# An antibody Fv against a DUF721 domain-containing protein

The target is a DUF721 domain-containing protein from Bacteroidales: MKRKKAEPIDNILARYLRHIGLETPLNQYRLINAWALVVGENIAKKTKDIYIKNQTLCVSLQSPALRSDLQMKRQTLIARLNATVGTQVIVDIHFT

The starting Fv, with VH and VL each numbered sequentially: VH: QVQLQESGAGLVKPSETLSLTCGVAGGSISGYFWSWIRQPPGKGLEWIGEILDNGYTIYNPSLKSRVTISVDTSKSQFSLKLSSVTAADTAVYYCARATPYNLLSVYYDYWGQGTLVTVSS VL: DIQMTQSPSILSASVGDRVTITCRASQSINSYLAWYQQKPGKAPTLVIYDASKLQSGVPSRFSGTESGTEFTLTISSLQPDDFATYYCQQSRDYPFTFGQGTKLEIK

In silico complex, binder last:
Amino acid sequence: MKRKKAEPIDNILARYLRHIGLETPLNQYRLINAWALVVGENIAKKTKDIYIKNQTLCVSLQSPALRSDLQMKRQTLIARLNATVGTQVIVDIHFT
Amino acid sequence: QVQLQESGAGLVKPSETLSLTCGVAGGSISGYFWSWIRQPPGKGLEWIGEILDNGYTIYNPSLKSRVTISVDTSKSQFSLKLSSVTAADTAVYYCARATPYNLLSVYYDYWGQGTLVTVSS
Amino acid sequence: DIQMTQSPSILSASVGDRVTITCRASQSINSYLAWYQQKPGKAPTLVIYDASKLQSGVPSRFSGTESGTEFTLTISSLQPDDFATYYCQQSRDYPFTFGQGTKLEIK
């Protein structure tokens, strides 16, 4: 994490996240943003849709060949995406 | 120019904990997985596990109950602890840099020199 | 776990020979394979990554190929510096695994 907000804003953000129970959604957001970091920009540009449902990252890809290659690395991608967030957010990836 | 150096006790008694530290010089610890790999005398290589600079670990299931890998980014170091050792844990222990976390292929381009750890009464 | 089986275990050869070392994966691993060279008393050094790509600084006499689950390291004209033990390593899935090694000895 490379950013720090001013003290009043940081306090508001911390209270707000706790108040509305957004810890899990924040980690899901971070994992989705980590997709481009983990797979690189070339693969990220070929991703049509990406979201999390039931601890499963659902990824729609433009290319059948890319889908097949990433399917082979599914276990590694799960581990590396969770590692980038620093906690287990997903247990599976579904490619379409 | 990245250089890795293992350090720690070379002799450990059975049932005790093996403890090693890998110092990383000439490069950043951030953005890479860092691995421990061991080689029993006269045998092949066994992957122990890896850690990212945020502390997230992935372990070989065969060792998971006994292994702890940790990282101290401020000292550019990562460490290995292996508990409840037996003679079967006698090996040369290597630390190694894996490919960047954003690369799907994983291979090790920098290795420490290795340190022999002997488990003996 | 994905098992990597190397053959032969020991290979005797002379300087100038063309040598081939084989690694077979127990299941499909695509090109997620690397080759390492290890000399006695030293750490392994990377030779080939992604099955066929030559690591920087490695002589062009080294090459890698793949066919299905079989991977081959070839040294086209063996040099004295090439006598070592060679290991393959897969990275398709955790835990990452190495072949048992092929010792290349001077004849």

All structures and binding effects here are computed predictions, not experimental measurements.

## CDR-L3 and the VH loops

VL Asp93 rests against target Gln75. What happens to binding if we introduce VL Asp93Arg?

Prediction: binding falls sharply, and the starting design remains the running best. The mutant has no reliable modelled pose, so contacts cannot explain the loss.

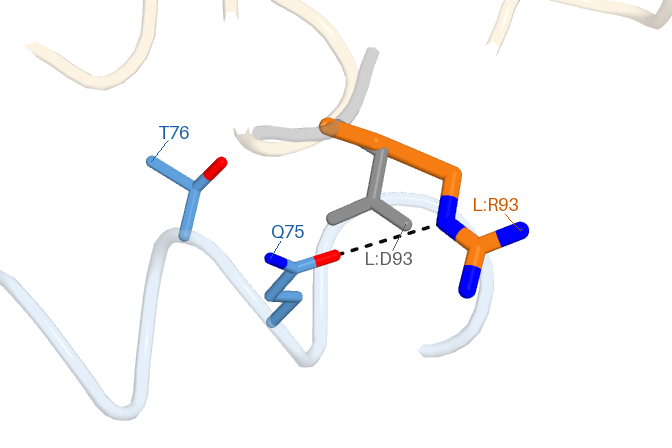
VL Asp93Arg, with the old side chain gray, the new one orange, and target Gln75 and Thr76 blue. Each close-up shows one of several predicted models, with close polar atoms joined by dashes; the description keeps to bonds found in a majority of the models.

In CDR-H3, VH Tyr101 lies against target Leu37 and Val38, while VH Asp109 makes no lasting contact. Is VH Tyr101Asp + Asp109Gly favourable for binding?

Prediction: yes, favourable, and this becomes the running best. VH Asp101 only grazes target Leu37, and VH Gly109 stays out of contact. Elsewhere, VH Leu104 gains target Val39, VL Arg92 gains target Met72, and VH Asn102 loses target Val38. The loop may settle differently, but neither substitution can be credited alone.

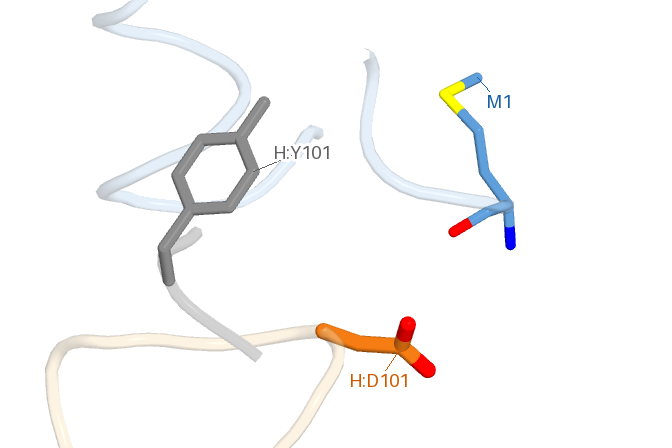
VH Tyr101Asp with target Met1, the old binder superimposed on the new pose.

VH Gly31 has no stable target contact, and VH Asp101 just brushes target Leu37. Does VH Gly31Glu + Asp101Val bind more tightly than the running best?

Prediction: no, far less tightly. No dependable pose emerges. Either substitution could disturb a loop's shape, but their effects cannot be separated.

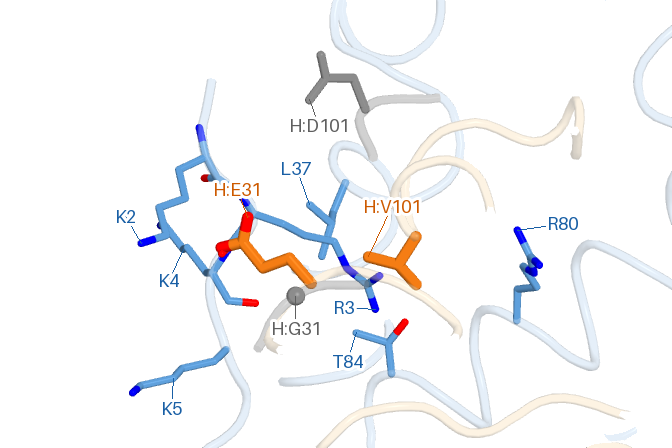
VH Gly31Glu + Asp101Val laid onto the earlier pose, with target residues including Leu37, Arg80 and Thr84.

VH Glu50 forms a salt bridge with target Arg80. VL Arg92 touches target Met72, and its backbone hydrogen-bonds to target Thr76. Should VH Glu50Trp + VL Arg92Phe bind worse than the running best?

Prediction: yes, much worse. The mutant cannot be placed with confidence. Replacing target Arg80's charge partner with a bulky ring is plausibly costly, though the VL substitution may contribute.

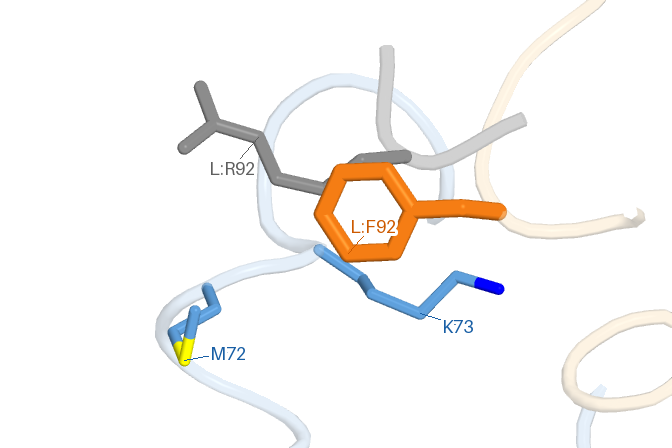
VL Arg92Phe with target Met72 and Lys73.

## Along CDR-H3

VH Pro100 makes no lasting contact with the target. How would you sum up the effect of VH Pro100Ser?

Prediction: enhanced binding, and the substitution is carried forward. Serine also stays off the target, but VH Asn102 now reaches target Val39, VH Leu103 meets target Leu37, and VH Leu104 forms a backbone-to-backbone hydrogen bond with target Val38. Removing proline's rigid ring probably lets the loop fit more closely.

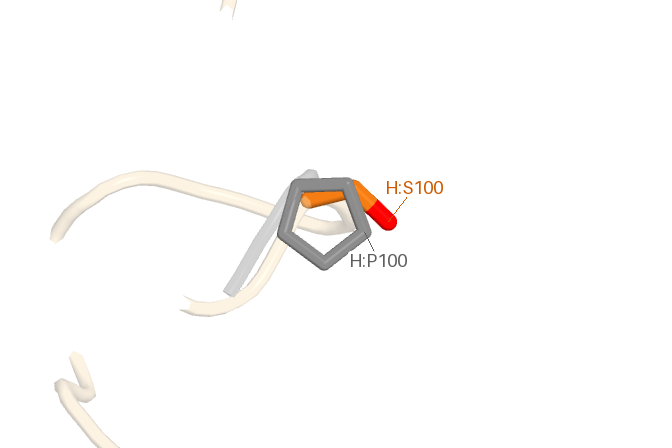
VH Pro100Ser, with no target residue near enough to draw.

VH Leu103 packs against target Leu37 and Val38, while its backbone hydrogen-bonds to target Val38 and Arg80. Suppose we introduce VH Leu103Asn: what happens?

Prediction: binding decreases greatly. Asparagine holds no steady contact, VH Asn102 loses target Val39, VH Leu104 loses its bond to target Val38, and VL Tyr32 stops packing against target Asp69. A polar amide seems a poor anchor on this hydrophobic patch.

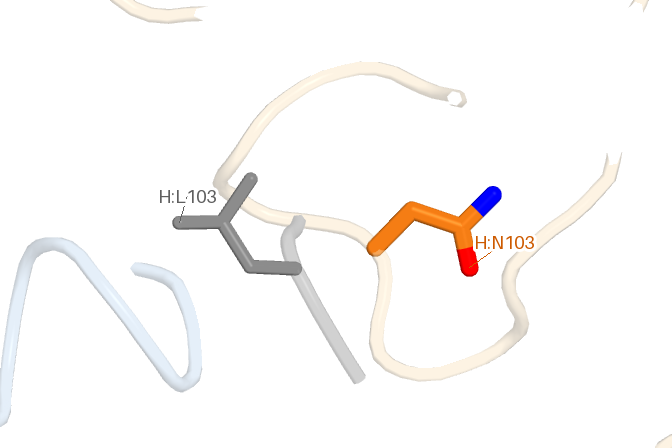
VH Leu103Asn, the old binder superimposed on the new pose, with no target residue in drawing range.

Next door, VH Asn102 leans on target Val39. Would you call VH Asn102Phe a favourable change?

Prediction: no, strongly unfavourable. There is no trustworthy pose to inspect. Phenylalanine suits valine chemically, but the ring may be too large for this spot.

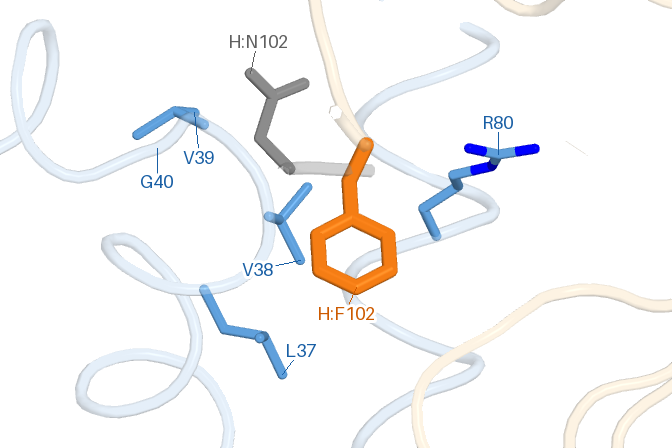
VH Asn102Phe with target Leu37, Val38, Val39, Gly40 and Arg80.

VH Leu104 sits against target Val39, Lys73 and Leu77, its backbone bonding to target Val38 and Lys73. VL Arg92 contacts target Met72 and Thr76. Does VH Leu104Glu + VL Arg92His bind more tightly than the running best?

Prediction: no, much less tightly. No convincing pose is found. Burying a carboxylate among hydrophobic side chains is a likely penalty, although the histidine's share is unknown.

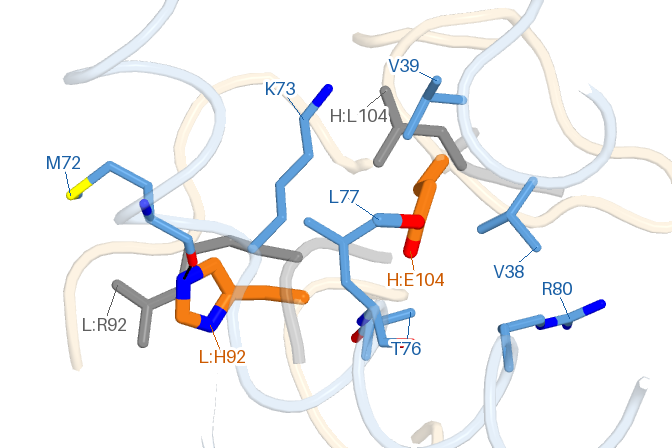
VH Leu104Glu + VL Arg92His with target residues including Val39, Met72, Lys73 and Leu77.

## Around target Arg80, Ala83 and Thr84

In CDR-H2, VH Leu52 touches target Thr84. Should VH Leu52Tyr bind worse than the running best?

Prediction: no, it should bind better, and it becomes the running best. Tyrosine touches the same threonine. Its broad ring may cover that surface better, but the contacts alone do not explain the gain.

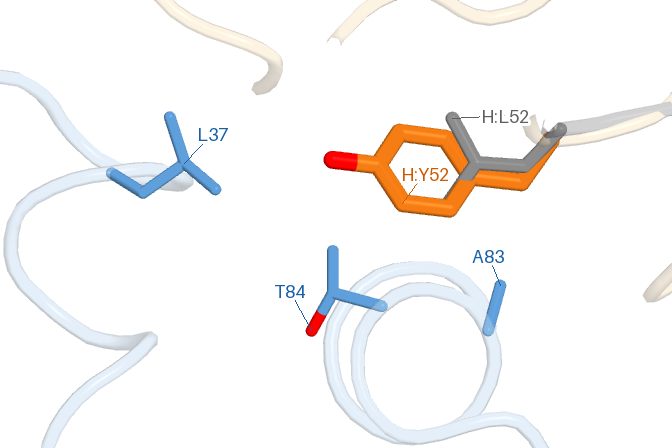
VH Leu52Tyr with target Leu37, Ala83 and Thr84.

VH Tyr52 now rests on target Thr84, while VL Arg92 still meets target Met72 and Thr76. What is the consequence of VH Tyr52His + VL Arg92Tyr?

Prediction: greatly reduced binding. Histidine scarcely reaches target Ala83 and Thr84, though VL Tyr92 adds contact with target Lys73. Among other shifts, VH Leu103 loses target Leu37 and trades its hydrogen bond to target Arg80 for packing. Weaker VH anchoring may outweigh the gains, but neither substitution is tested alone.

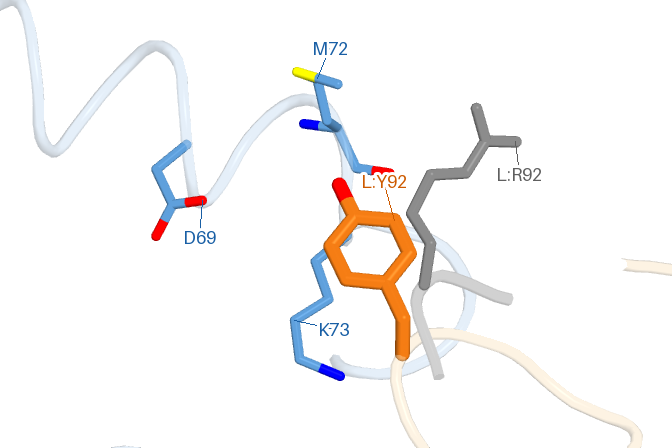
VL Arg92Tyr with target Asp69, Met72 and Lys73.

VL Phe96 lightly brushes target Thr76 and Arg80. If we introduce VL Phe96Tyr, what happens to binding?

Prediction: it drops steeply. Tyrosine brushes the same residues, so the contacts offer no explanation. Perhaps the added hydroxyl lacks room or a hydrogen-bond partner.

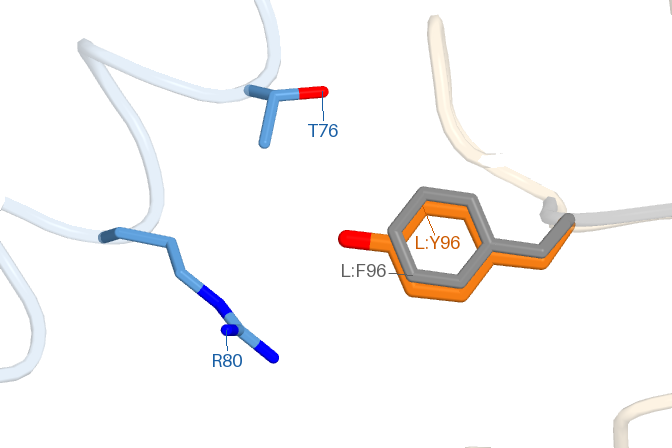
VL Phe96Tyr with target Thr76 and Arg80.

In CDR-H1, VH Phe33 lies against target Arg80 and Ala83. Is VH Phe33Tyr favourable?

Prediction: no, highly unfavourable. Tyrosine keeps that packing and adds hydrogen bonds to target Arg80 and Thr84, and VH Leu104 gains target Leu70. However, packing is lost between VH Asn102 and target Val39, and between VL Tyr32 and target Asp69. Accommodating the hydroxyl may shift the binder at a cost the new bonds cannot repay.

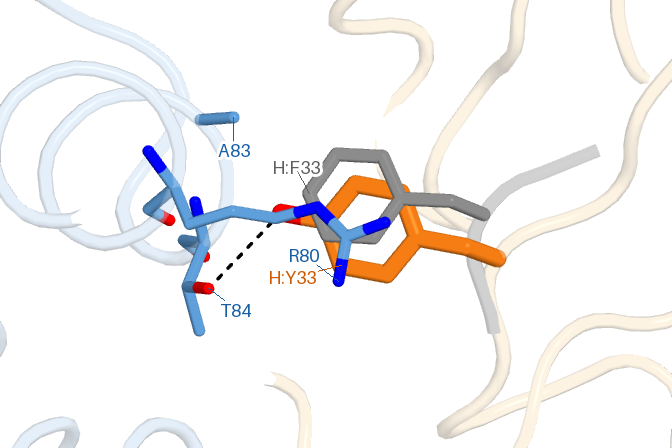
VH Phe33Tyr with target Arg80, Ala83 and Thr84.

VH Tyr52 contacts target Thr84, and VL Phe96 skims target Thr76 and Arg80. Should VH Tyr52Leu + VL Phe96Ile bind worse than the running best?

Prediction: yes, far worse. Leucine settles against target Ala83 and isoleucine makes no lasting contact, while VL Arg92 gains a hydrogen bond to target Met72's backbone. Undoing the earlier VH gain probably hurts, and losing the VL ring may add to it.

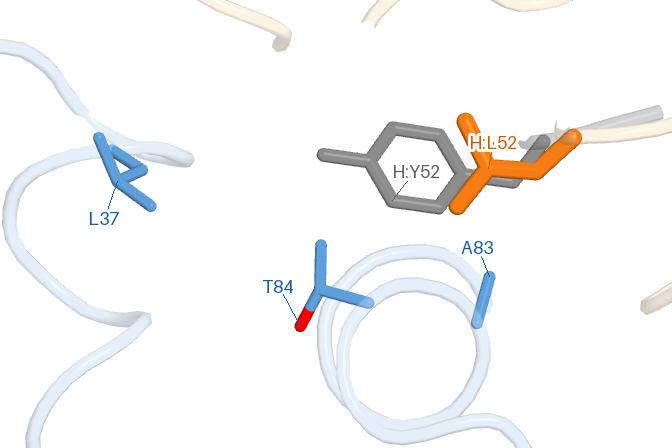
VH Tyr52Leu with target Leu37, Ala83 and Thr84.

## CDR-L3 and the flank of CDR-H3

VL Tyr94 packs against target Thr76 and Ala79 and hydrogen-bonds to target Arg80. How would you summarise the effect of VL Tyr94Gln?

Prediction: essentially unaltered binding, so tyrosine stays. Glutamine only grazes those residues, but VL Tyr32 gains contact with target Met72 and a hydrogen bond to target Asp69's backbone, which may compensate.

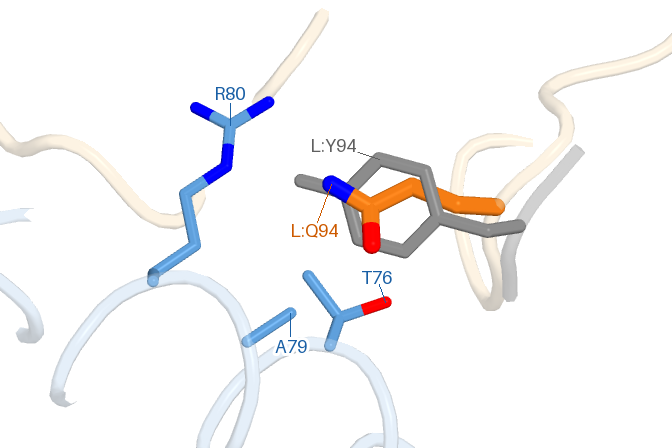
VL Tyr94Gln with target Thr76, Ala79 and Arg80.

VL Asp93 now makes only glancing contact with target Gln75 and Thr76. What happens when we introduce VL Asp93Lys?

Prediction: binding stays about level, and the running best stands. Lysine lies against target Gln75, and VL Arg92 gains a bond to target Met72's backbone. Positive charge alone therefore seems unlikely to explain the earlier loss with arginine; side-chain shape or the different VH background may matter.

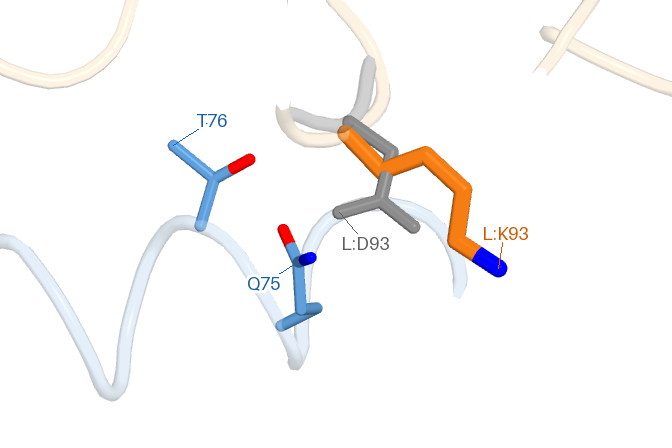
VL Asp93Lys with target Gln75 and Thr76.

VH Ser100 has no steady partner on the target. Does VH Ser100Glu bind more tightly than the running best?

Prediction: no, about as tightly, and serine is retained. Glutamate also stays out of contact. VL Tyr32 gains interactions with target Asp69 and Met72, while VH Asn102 loses target Val39. This suggests the earlier benefit comes from removing proline more than from adding serine.

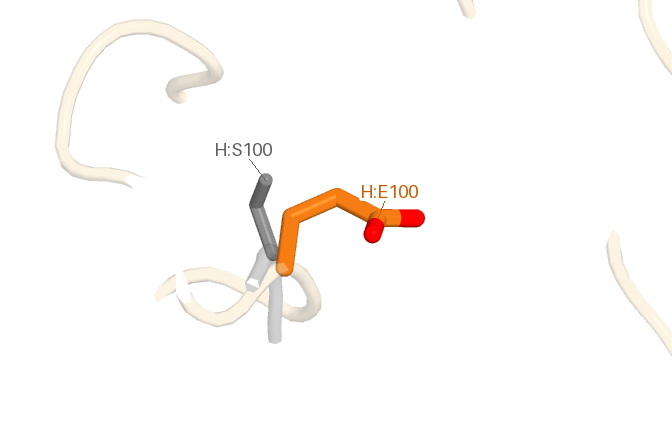
VH Ser100Glu, with no target residue close enough to show.

VL Arg92 lies along target Met72, its backbone bonded to target Thr76. Is VL Arg92Ser a favourable change?

Prediction: no, unfavourable. Serine keeps that bond and adds one to target Met72's backbone, and VL Asp93 settles against target Gln75. But serine does not pack against the methionine, suggesting that arginine's long side chain provides useful cover.

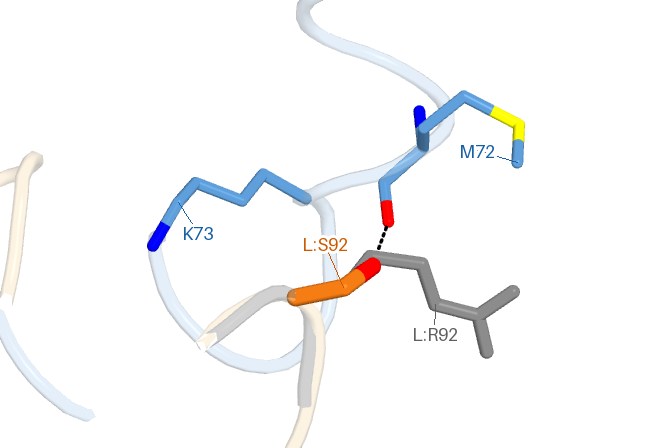
VL Arg92Ser with target Met72 and Lys73.

## The whole interface

The overall best design carries VH Leu52Tyr + Pro100Ser + Tyr101Asp + Asp109Gly, with VL unchanged. Its interface is modelled with confidence, and it is predicted to bind far better than the starting design.

Its sequence is: VH: QVQLQESGAGLVKPSETLSLTCGVAGGSISGYFWSWIRQPPGKGLEWIGEIYDNGYTIYNPSLKSRVTISVDTSKSQFSLKLSSVTAADTAVYYCARATSDNLLSVYYGYWGQGTLVTVSS VL: DIQMTQSPSILSASVGDRVTITCRASQSINSYLAWYQQKPGKAPTLVIYDASKLQSGVPSRFSGTESGTEFTLTISSLQPDDFATYYCQQSRDYPFTFGQGTKLEIK

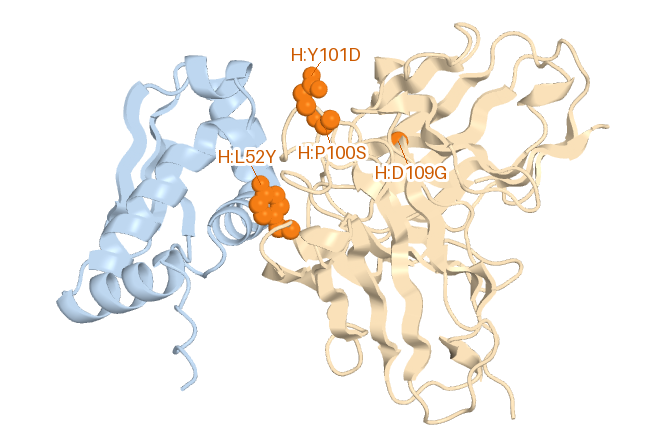
The final complex, with the target pale blue, the binder pale orange, and side chains that differ from the start as orange spheres.

So what does this target want? The predictions favour hydrophobic side chains at VH Leu103 and Leu104, covering target Leu37, Val38, Val39 and Leu77 while their backbones form hydrogen bonds. That loop fares best with a compact VH Asn102, no proline at VH position 100, and VH Asp101 paired with Gly109.

Around target Arg80, Ala83 and Thr84, the predictions favour acidic VH Glu50 and the rings of VH Phe33 and Tyr52, supported by the untested VH Asn54 and Tyr56. VL Asn30 and Tyr32 hydrogen-bond to target Asp69, and the long VL Arg92 covers target Met72. VL positions 93 and 94 tolerate lysine and glutamine respectively, without benefit.

The predictions argue against polar replacements for the CDR-H3 leucines, a bulky ring at VH position 102, arginine at VL position 93 (at least in the starting design), and an added hydroxyl on VH Phe33 or VL Phe96.